A nanobody against a DUF1330 domain-containing protein

The target was a DUF1330 domain-containing protein from Pseudomonadota, with the sequence: MTAYVIFDVDIRDPKQYQEFISGVKPAVEAAGAKYLARGGAHKVYEGDWEPRRIVLLEFPSVAAWESFYNGATYQGLKSIRDACSSARLVSVEGLG

The starting binder was a 119-residue nanobody: DVQLVESGGGLVQAGGSLRLSCAASGFIGDALFMYWGRQAPGKGREWVSGILTKSGTTAYASSVKGRFTISRDNAKNTLYLQMNNLKPEDTALYYCARLDRDEGPFEYWGQGTQVTVSS

Computed backbone of the complex, before any changes:
């Protein structure tokens, strides 16, 4: 069952964040995932939430996502990201 | 072709200190991110500390923050981990890792150096 992961990232230090995103892309792809959206233009149509930078990933499964999330490589990159940004993220199981 | 060789491990009493080194064959200034990880017997790999090589920004796992310090010497092409106030739970095989840009191999690991902390 395919899994999708949604990130909403509020960037505090754009220069440091740019360095991080160059490293995270190959790690995501080596885990078997695809970027479906990566900081593209977005617009809020309803609700009072204000997402900043939206990233949408597709993983082969929730298990694959969780294995990547808990791995040493991602946890190291996450610690760097957290120094220069704030993130909210959620996984959701897809239909296929 | 990047090779990473760790050294400086050994047996040390609790409360003691060790300094680990990671010698790299490729220029470490070209890496995006370098980090130390560790693996205790029967456990998965755990991230310990990392450094963004361009900015020099460092980060630490909560279990080692305040006790361990990551640093580098670009002239010697070496990454370091200063480990102070060592505890038995720090016993593990310590390895360094390097992430490069999107082009070519993105991640390299060394074989590791053993750290054993006796109580």
């Amino acid at each position: 069952m395919t899994a999708y992961v949604i990130f909403d990232v509020d960037i505090r230090d754009p220069k440091q964040y740019q360095e991080f995103i160059s490293g995270v892309k190959p790690a995501v792809e080596a885990a078997g995932a695809k970027y479906l959206a990566r900081g593209g233009a977005h617009k809020v149509y309803e609700g009072d939430w204000e997402p900043r930078r939206i990233v949408l990933l597709e993983f082969p499964s929730v298990a694959a996502w969780e294995s990547f999330y808990n791995g040493a490589t991602y946890q190291g990159l996450k610690s760097i990201r957290d120094a220069c940004s704030s993130a909210r993220l959620v996984s959701v199981e897809g239909l296929g | 072709d990047v090779q990473l060789v760790e050294s400086g491990g050994g047996l040390v009493q609790a409360g003691g200190s060790l300094r680990l080194s990671c010698a790299a064959s490729g220029f470490i200034g070209d890496a995006l991110f370098m980090y130390w990880g560790r693996q205790a017997p029967g456990k998965g790999r755990e991230w310990v500390s990392g450094i963004l090589t361009k900015s020099g920004t460092t980060a630490y796992a909560s279990s080692v923050k305040g006790r361990f310090t990551i640093s580098r010497d670009n002239a010697k092409n070496t990454l370091y981990l200063q480990m102070n106030n060592l505890k038995p739970e720090d016993t593990a095989l310590y390895y360094c890792a390097r992430l490069d840009r999107d082009e070519g191999p993105f991640e390299y690991w060394g074989q590791g150096t053993q750290v054993t902390v006796s109580s």

The site lay on two helical stretches of the target, Q16 to A30 and A72 to I80. They mix small residues (G23, A27, A72, G76) with greasier ones (P26, L77, I80) and polar groups (E19, E29, T73). Numbering runs sequentially along each chain and follows no antibody scheme. Every substitution was made in the binder, and the starting design had no reliably predicted position on the target. Nothing was measured in a laboratory: structures and outcomes alike were computed.

Step 1 combined F33→Y in CDR1 with F106→R in CDR3, and the pair compromised predicted affinity for the target. One ring gained a hydroxyl and another gave way to a positive charge. Neither design could be placed with confidence, so no contacts explained the decline, and the start remained the running best.

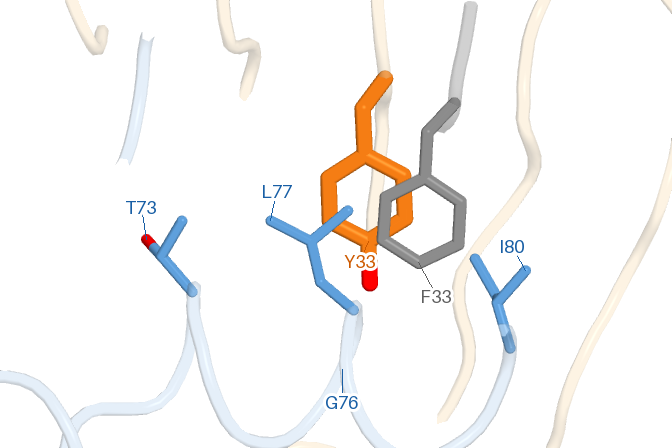
F33→Y is shown with the old side chain in gray, the new one in orange and target T73, G76, L77 and I80 in blue. Dashes in these pictures mark polar contacts in a single prediction; some don't hold up in repeat predictions, and the text doesn't count them.

In step 2, the predicted effect of L32→P and F106→R on binding was an improvement, and both were kept. A defined complex emerged, with the binder's P32 grazing target S22, G23 and P26, while R106 made no lasting contact. Proline restricts the backbone and may have steadied CDR1, though neither substitution was tested alone.

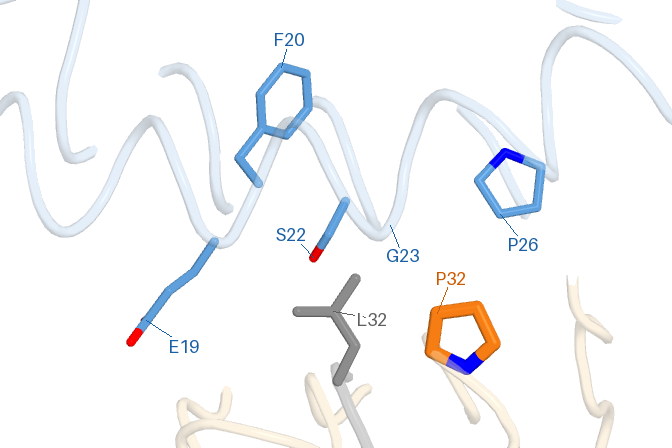
L32→P is shown with target E19, F20, S22, G23 and P26.

All told, the step 3 variant, P32→L with P105→Y, was predicted to bind far more weakly and was discarded. In CDR3, P105 had rested against target P26, E29 and A30. Without the two binder prolines, the complex lost its definition. Looser loops or extra bulk against the helix could have been responsible.

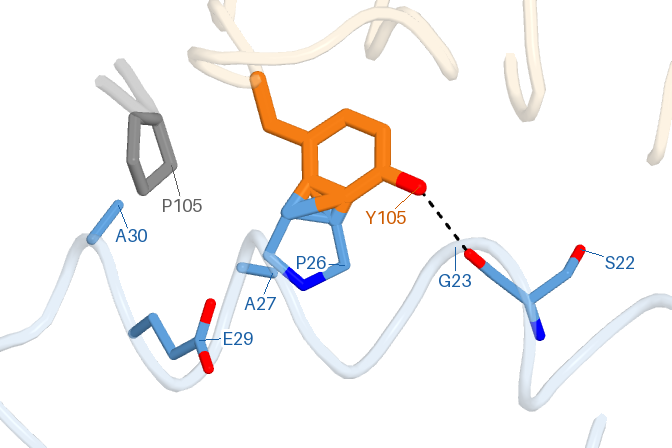
P105→Y is shown with target P26, A27, E29 and A30.

F33→S, in step 4, amounted to a large downgrade to predicted binding. The binder's phenyl ring had covered target G76, L77 and I80, whereas the serine variant found no settled position. A glycine in a helix leaves room for a ring to lie close, and a small polar side chain probably left that space unfilled. F33 stayed.

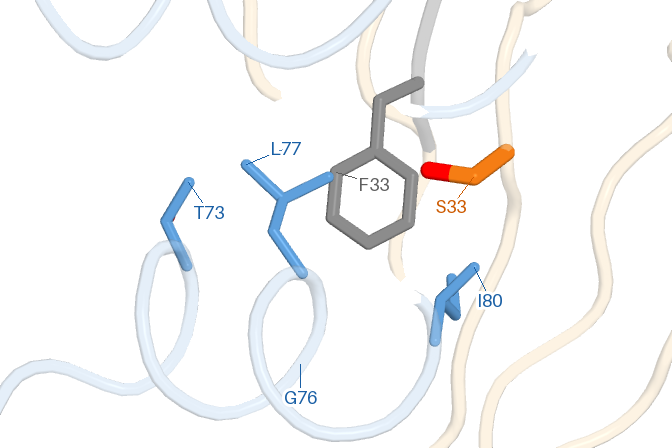
F33→S is shown with target T73, G76, L77 and I80.

Carrying T58→I in CDR2, the modelled complex of step 5 appeared more stable than the running best, and isoleucine was carried forward. Neither residue touched the target consistently, so contacts did not explain the gain. Swapping one branched side chain for a more hydrophobic one may have helped support the loop.

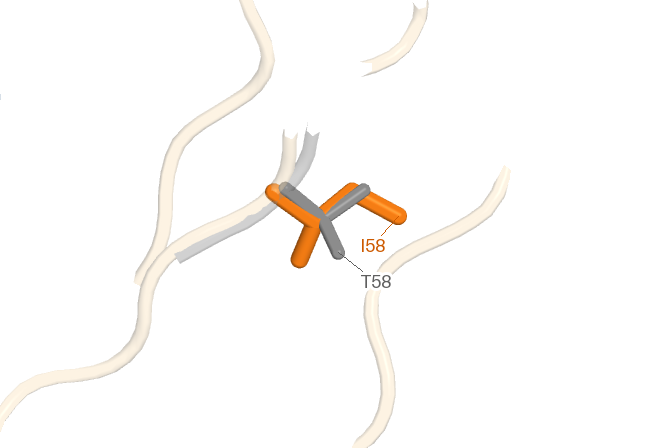
T58→I is shown with no target residue close enough to draw.

Where Y35→R was made, in step 6, predicted affinity fell sharply. This CDR1 tyrosine had lain against target A72 and T73 and formed a hydrogen bond to T73. With arginine, no dependable complex was found. A flexible, charged chain apparently could not replace a flat ring with a fixed hydroxyl, and Y35 was retained.

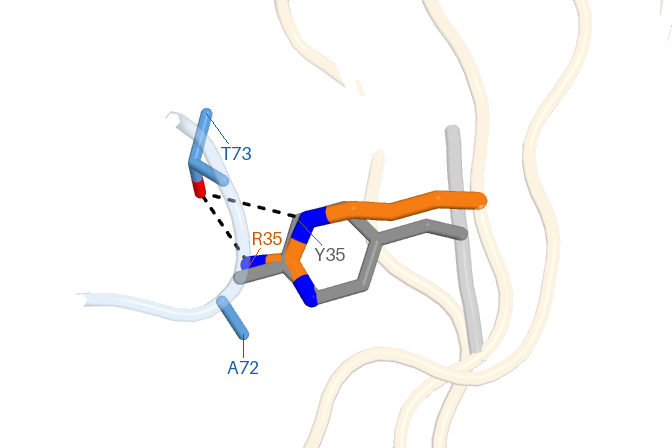
Y35→R is shown with target A72 and T73.

In step 7, the L52→R substitution severely compromised predicted affinity and was rejected. From CDR2, L52 had bridged the two helical stretches by touching target E19 and I80. Arginine might seem a natural partner for that glutamate, yet the variant could not be placed reliably. Its length and charge probably suited the space beside target I80 poorly.

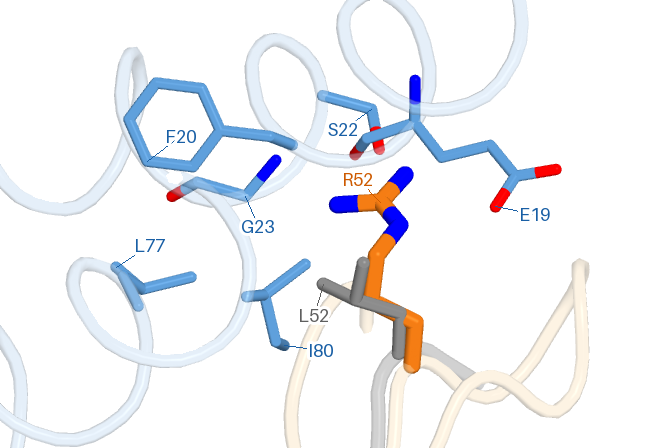
L52→R is laid onto the earlier design's pose, with target E19, F20, L77 and I80.

The computed effect of L52→F and P105→Y in step 8, judged against the running best, was a large reduction in binding. The binder's leucine had met target E19 and I80, and its proline target P26, E29 and A30. Aromatic rings in their place left the arrangement uncertain, perhaps through crowding at either position. Neither was kept.

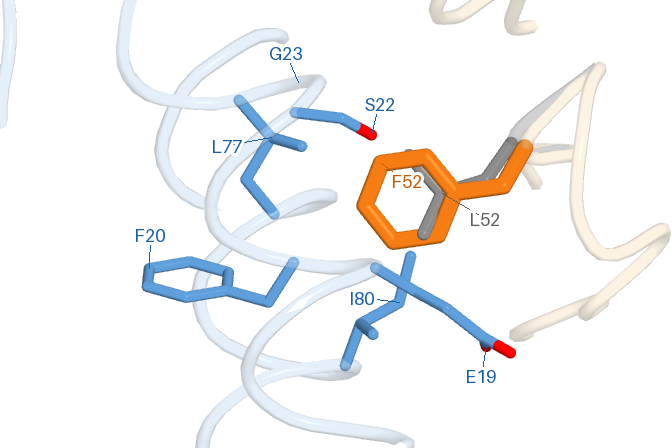
L52→F is laid onto the earlier design's pose, with target E19, F20, L77 and I80.

The step 9 variant, L52→R with P105→M, was on balance expected to bind far more weakly and was dropped. The same two packing residues were replaced, and again no clear complex formed. Since arginine alone had already done comparable harm, the result said little about methionine.

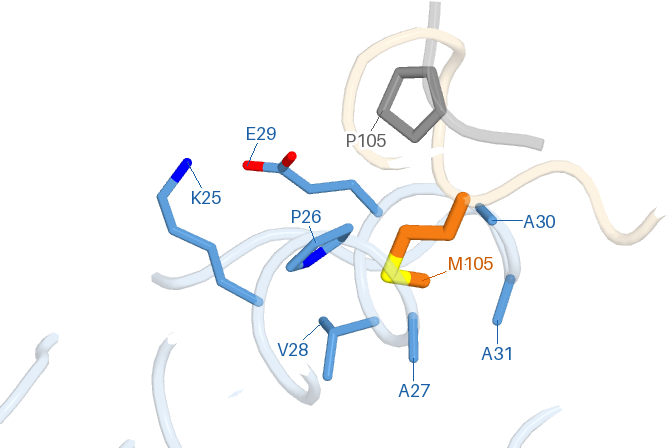
P105→M is laid onto the earlier design's pose, with target residues K25 through A31.

Step 10, F33→Y with L99→D, counted as a large downgrade to predicted binding and was set aside. In the running best, F33 contacted target G76 and L77, while L99 in CDR3 sat against target P26 and A27. The variant had no trustworthy placement. Burying a carboxylate against proline and alanine is costly, which made aspartate a plausible cause, although it was not isolated.

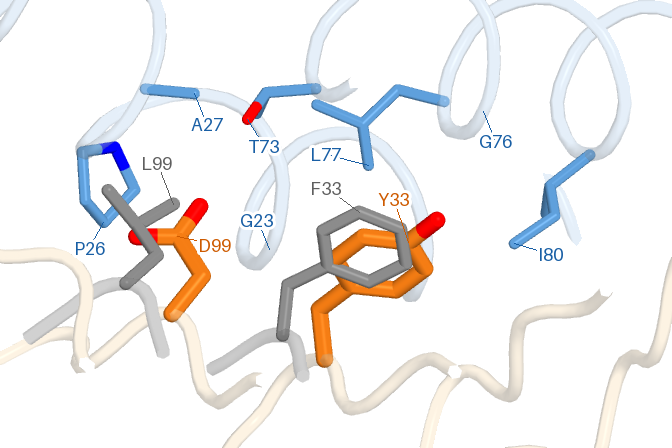
F33→Y and L99→D are shown with target P26, A27, G76 and L77.

With Y35→V and A59→S, the modelled complex of step 11 appeared far less stable than the running best, which stood. Valine could offer neither the ring that met target A72 and T73 nor the hydrogen bond to T73. Serine added polarity in CDR2, where A59 had brushed target S79 and I80. The binder's position became indeterminate, and either change may have contributed.

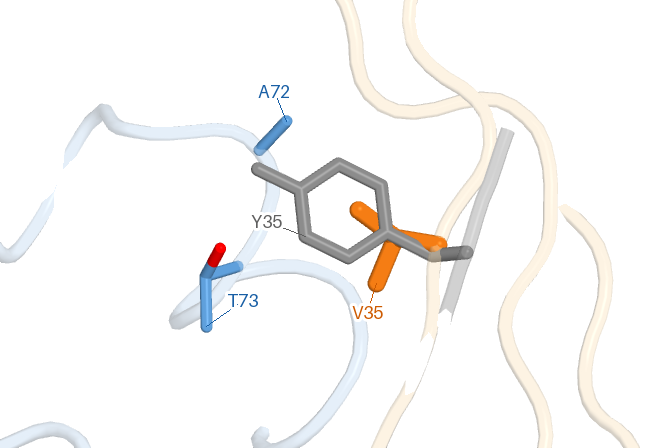
Y35→V is shown with target A72 and T73.

Where F33→Y and R101→S were made, in step 12, predicted affinity climbed, and both entered the running best. The binder's Y33 kept the contact with target L77 but not G76, and its framework residue W47 lost touch with target Q75. In CDR3, however, S101 settled against target P26, whereas R101 had held no regular contact. The smaller residue may have let the loop approach the helix, but the credit belonged to the pair.

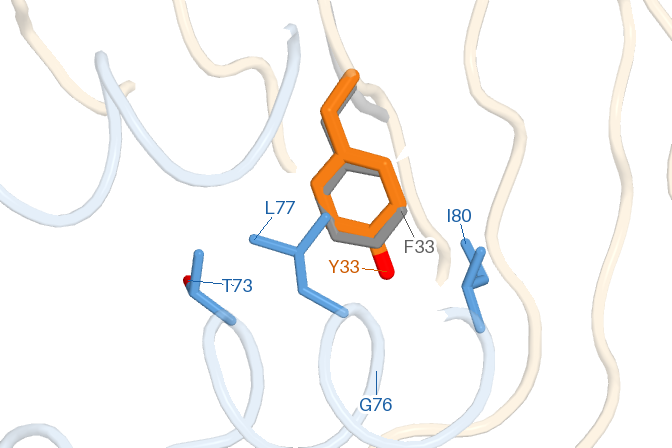
F33→Y is shown with target T73, G76, L77 and I80.

The E103→D substitution of step 13 left predicted affinity about the same and was not adopted. It shortened a CDR3 side chain while preserving its charge. Neither acid engaged the target persistently, consistent with the neutral result.

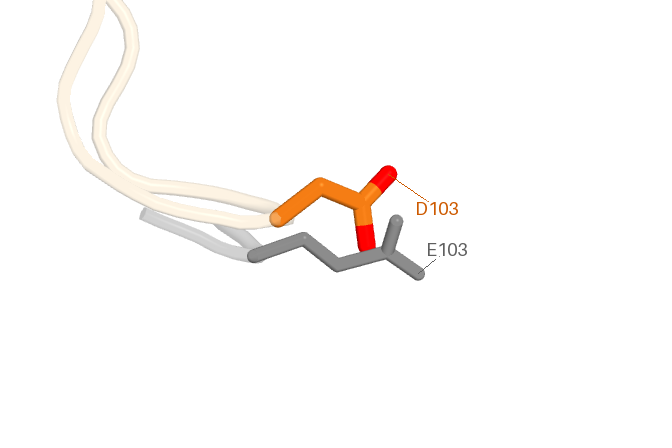
E103→D is shown with no target residue close enough to draw.

In step 14, the effect of Y33→F and Y35→S on computed binding was a steep reduction, so both tyrosines stayed. The binder's F33 reached target T73 and G76 as well as L77, and its W47 regained target Q75. Its S35, however, only skimmed target T73, losing the hydrogen bond and the contact with target A72. Broader packing nearby seemingly could not make up for what Y35 had supplied.

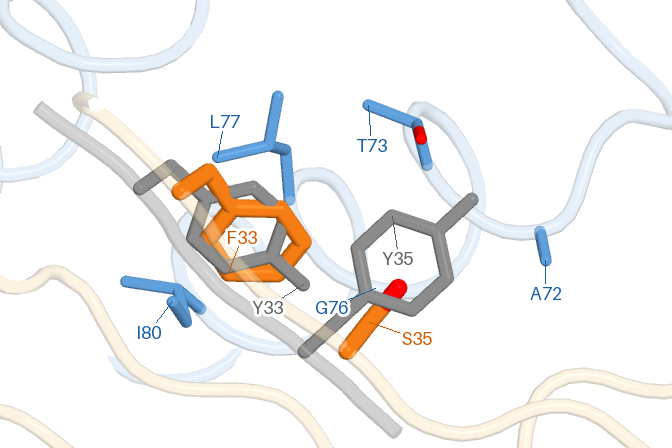
Y33→F and Y35→S are shown with target A72, T73, G76, L77 and I80.

All told, the L99→Y variant of step 15 was predicted to bind much more weakly, and leucine remained. It had fitted against target P26 and A27, whereas tyrosine left the binder without a convincing position. The larger, rigid side chain probably did not fit so near the helix.

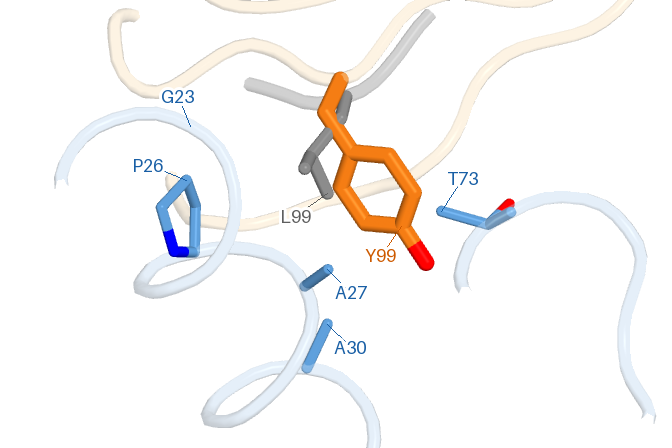
L99→Y is shown with target G23, P26, A27, A30 and T73.

Y33→F with L52→Y, in step 16, was a major downgrade to modelled binding and was discarded. The binder's Y33 had touched target L77, and its L52 target E19 and I80, but the variant gave no reliable interface. Phenylalanine at 33 had been compatible with earlier defined complexes, so bulk at 52 was the likelier, though unproven, cause.

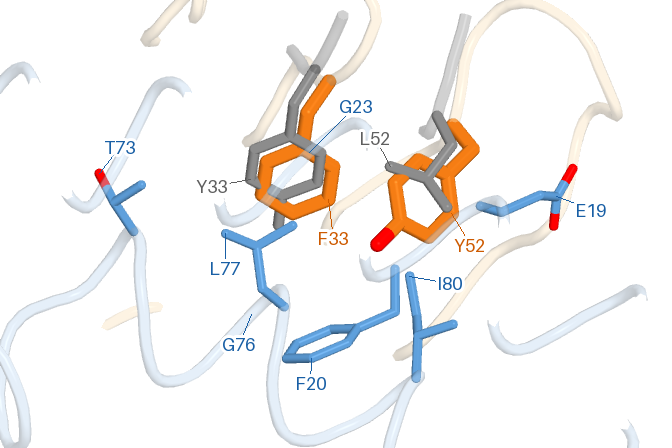
L52→Y and Y33→F are shown with target E19, F20, G76, L77 and I80.

Carrying I28→T in CDR1, the computed complex of step 17 appeared more stable than the running best and replaced it. Neither side chain made sustained contact with the target, leaving the gain without a direct explanation. A smaller, more polar residue may have favored a useful loop shape.

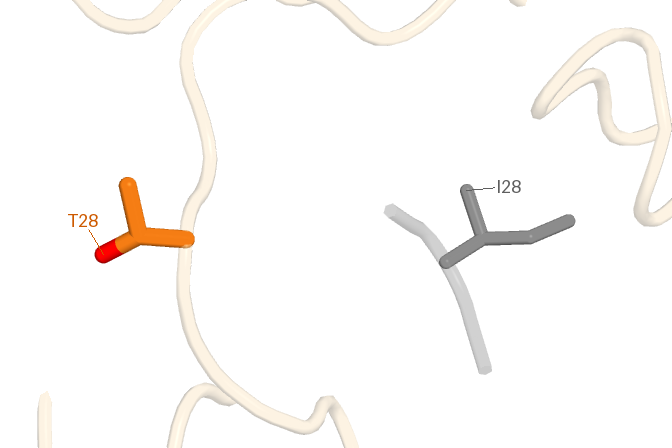
I28→T is shown with the old binder laid onto the new pose and no target residue close enough to draw.

Where L99→M and E107→Q were made in CDR3, in step 18, predicted affinity slipped, and neither was kept. Methionine retained target P26 and A27 and also reached target T73. Glutamine preserved the glutamate's hydrogen bond to target T73 but shifted its packing from there to target A30. The binder's P32 also pressed closer to target S22 and G23. These added contacts did not explain the decline, which might have reflected methionine's flexibility or the lost charge.

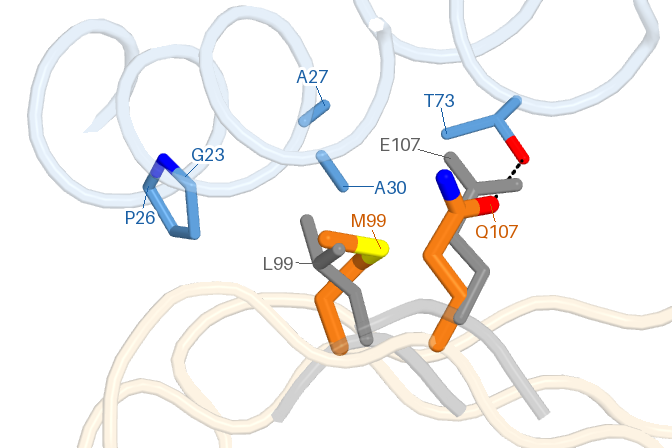
L99→M and E107→Q are shown with target G23, P26, A27, A30 and T73.

In step 19, P32→F and Y35→H greatly compromised predicted affinity and were rejected. Phenylalanine lay against target G23 and L77, replacing proline's light touch on target S22, G23 and P26. Histidine still met target A72 and hydrogen-bonded to T73, but no longer packed against that threonine. Elsewhere the binder's Y33 gained target G76, its W47 gained target Q75, and its S55 made a backbone hydrogen bond with target E19, while its A59 lost target I80. The scattered changes suggested a shift to a poorer fit, which either substitution could have caused.

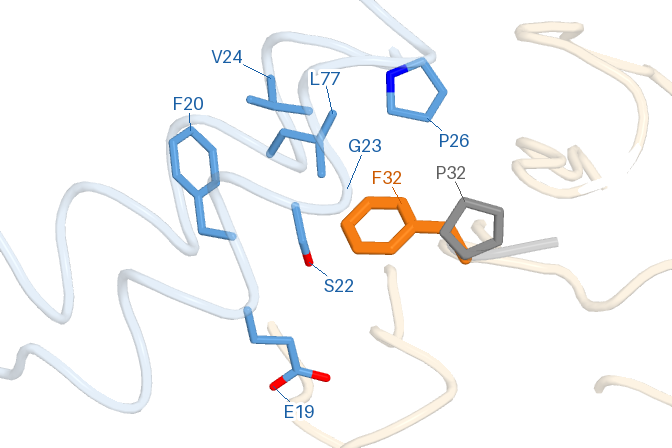
P32→F is shown with target S22, G23, P26 and L77.

The best design overall came from step 17 and was predicted to bind far better than the start, with a confidently modelled interface. It carried I28→T, L32→P, F33→Y, T58→I, R101→S and F106→R, giving the sequence: DVQLVESGGGLVQAGGSLRLSCAASGFTGDAPYMYWGRQAPGKGREWVSGILTKSGTIAYASSVKGRFTISRDNAKNTLYLQMNNLKPEDTALYYCARLDSDEGPREYWGQGTQVTVSS

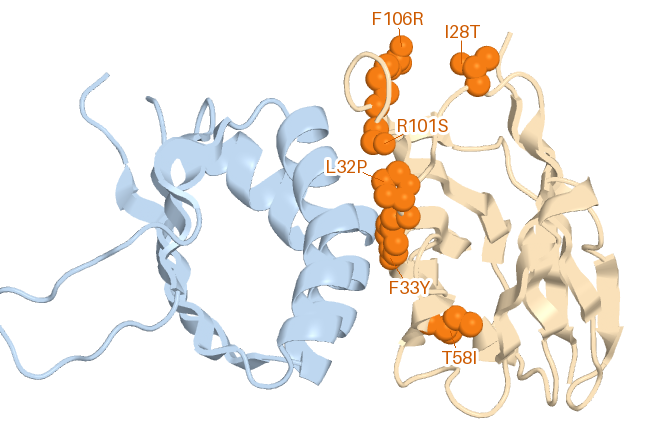
The final complex is shown with the target in pale blue, the binder in pale orange and the side chains that differ from the start as orange spheres.

On the target's A72 to I80 stretch, the predictions favored aromatic side chains. Binder position 33 needed a ring against target L77, and position 35 did best as tyrosine, packing against target A72 and T73 and hydrogen-bonding to the latter. The binder's W47 covered target A72, G76 and S79, its A59 met target I80, and its E107 also hydrogen-bonded to target T73.

Toward the other stretch, the predictions favored compact binder residues: L52 between target E19 and I80, L99 on target P26 and A27, S101 on target P26, and P105 on target P26 and E29. The binder's S55 and T57, never varied, offered hydrogen bonds to target E19. Proline at binder position 32 accompanied the first defined complex, and T28 and I58 helped without lasting contact. The clearest things to avoid were serine at 33, arginine at 35 or 52, and tyrosine at 99. Paired substitutions also argued, less directly, against smaller residues at 35, rings at 52 or 105, a negative charge at 99, and giving up either of the binder's prolines at 32 and 105.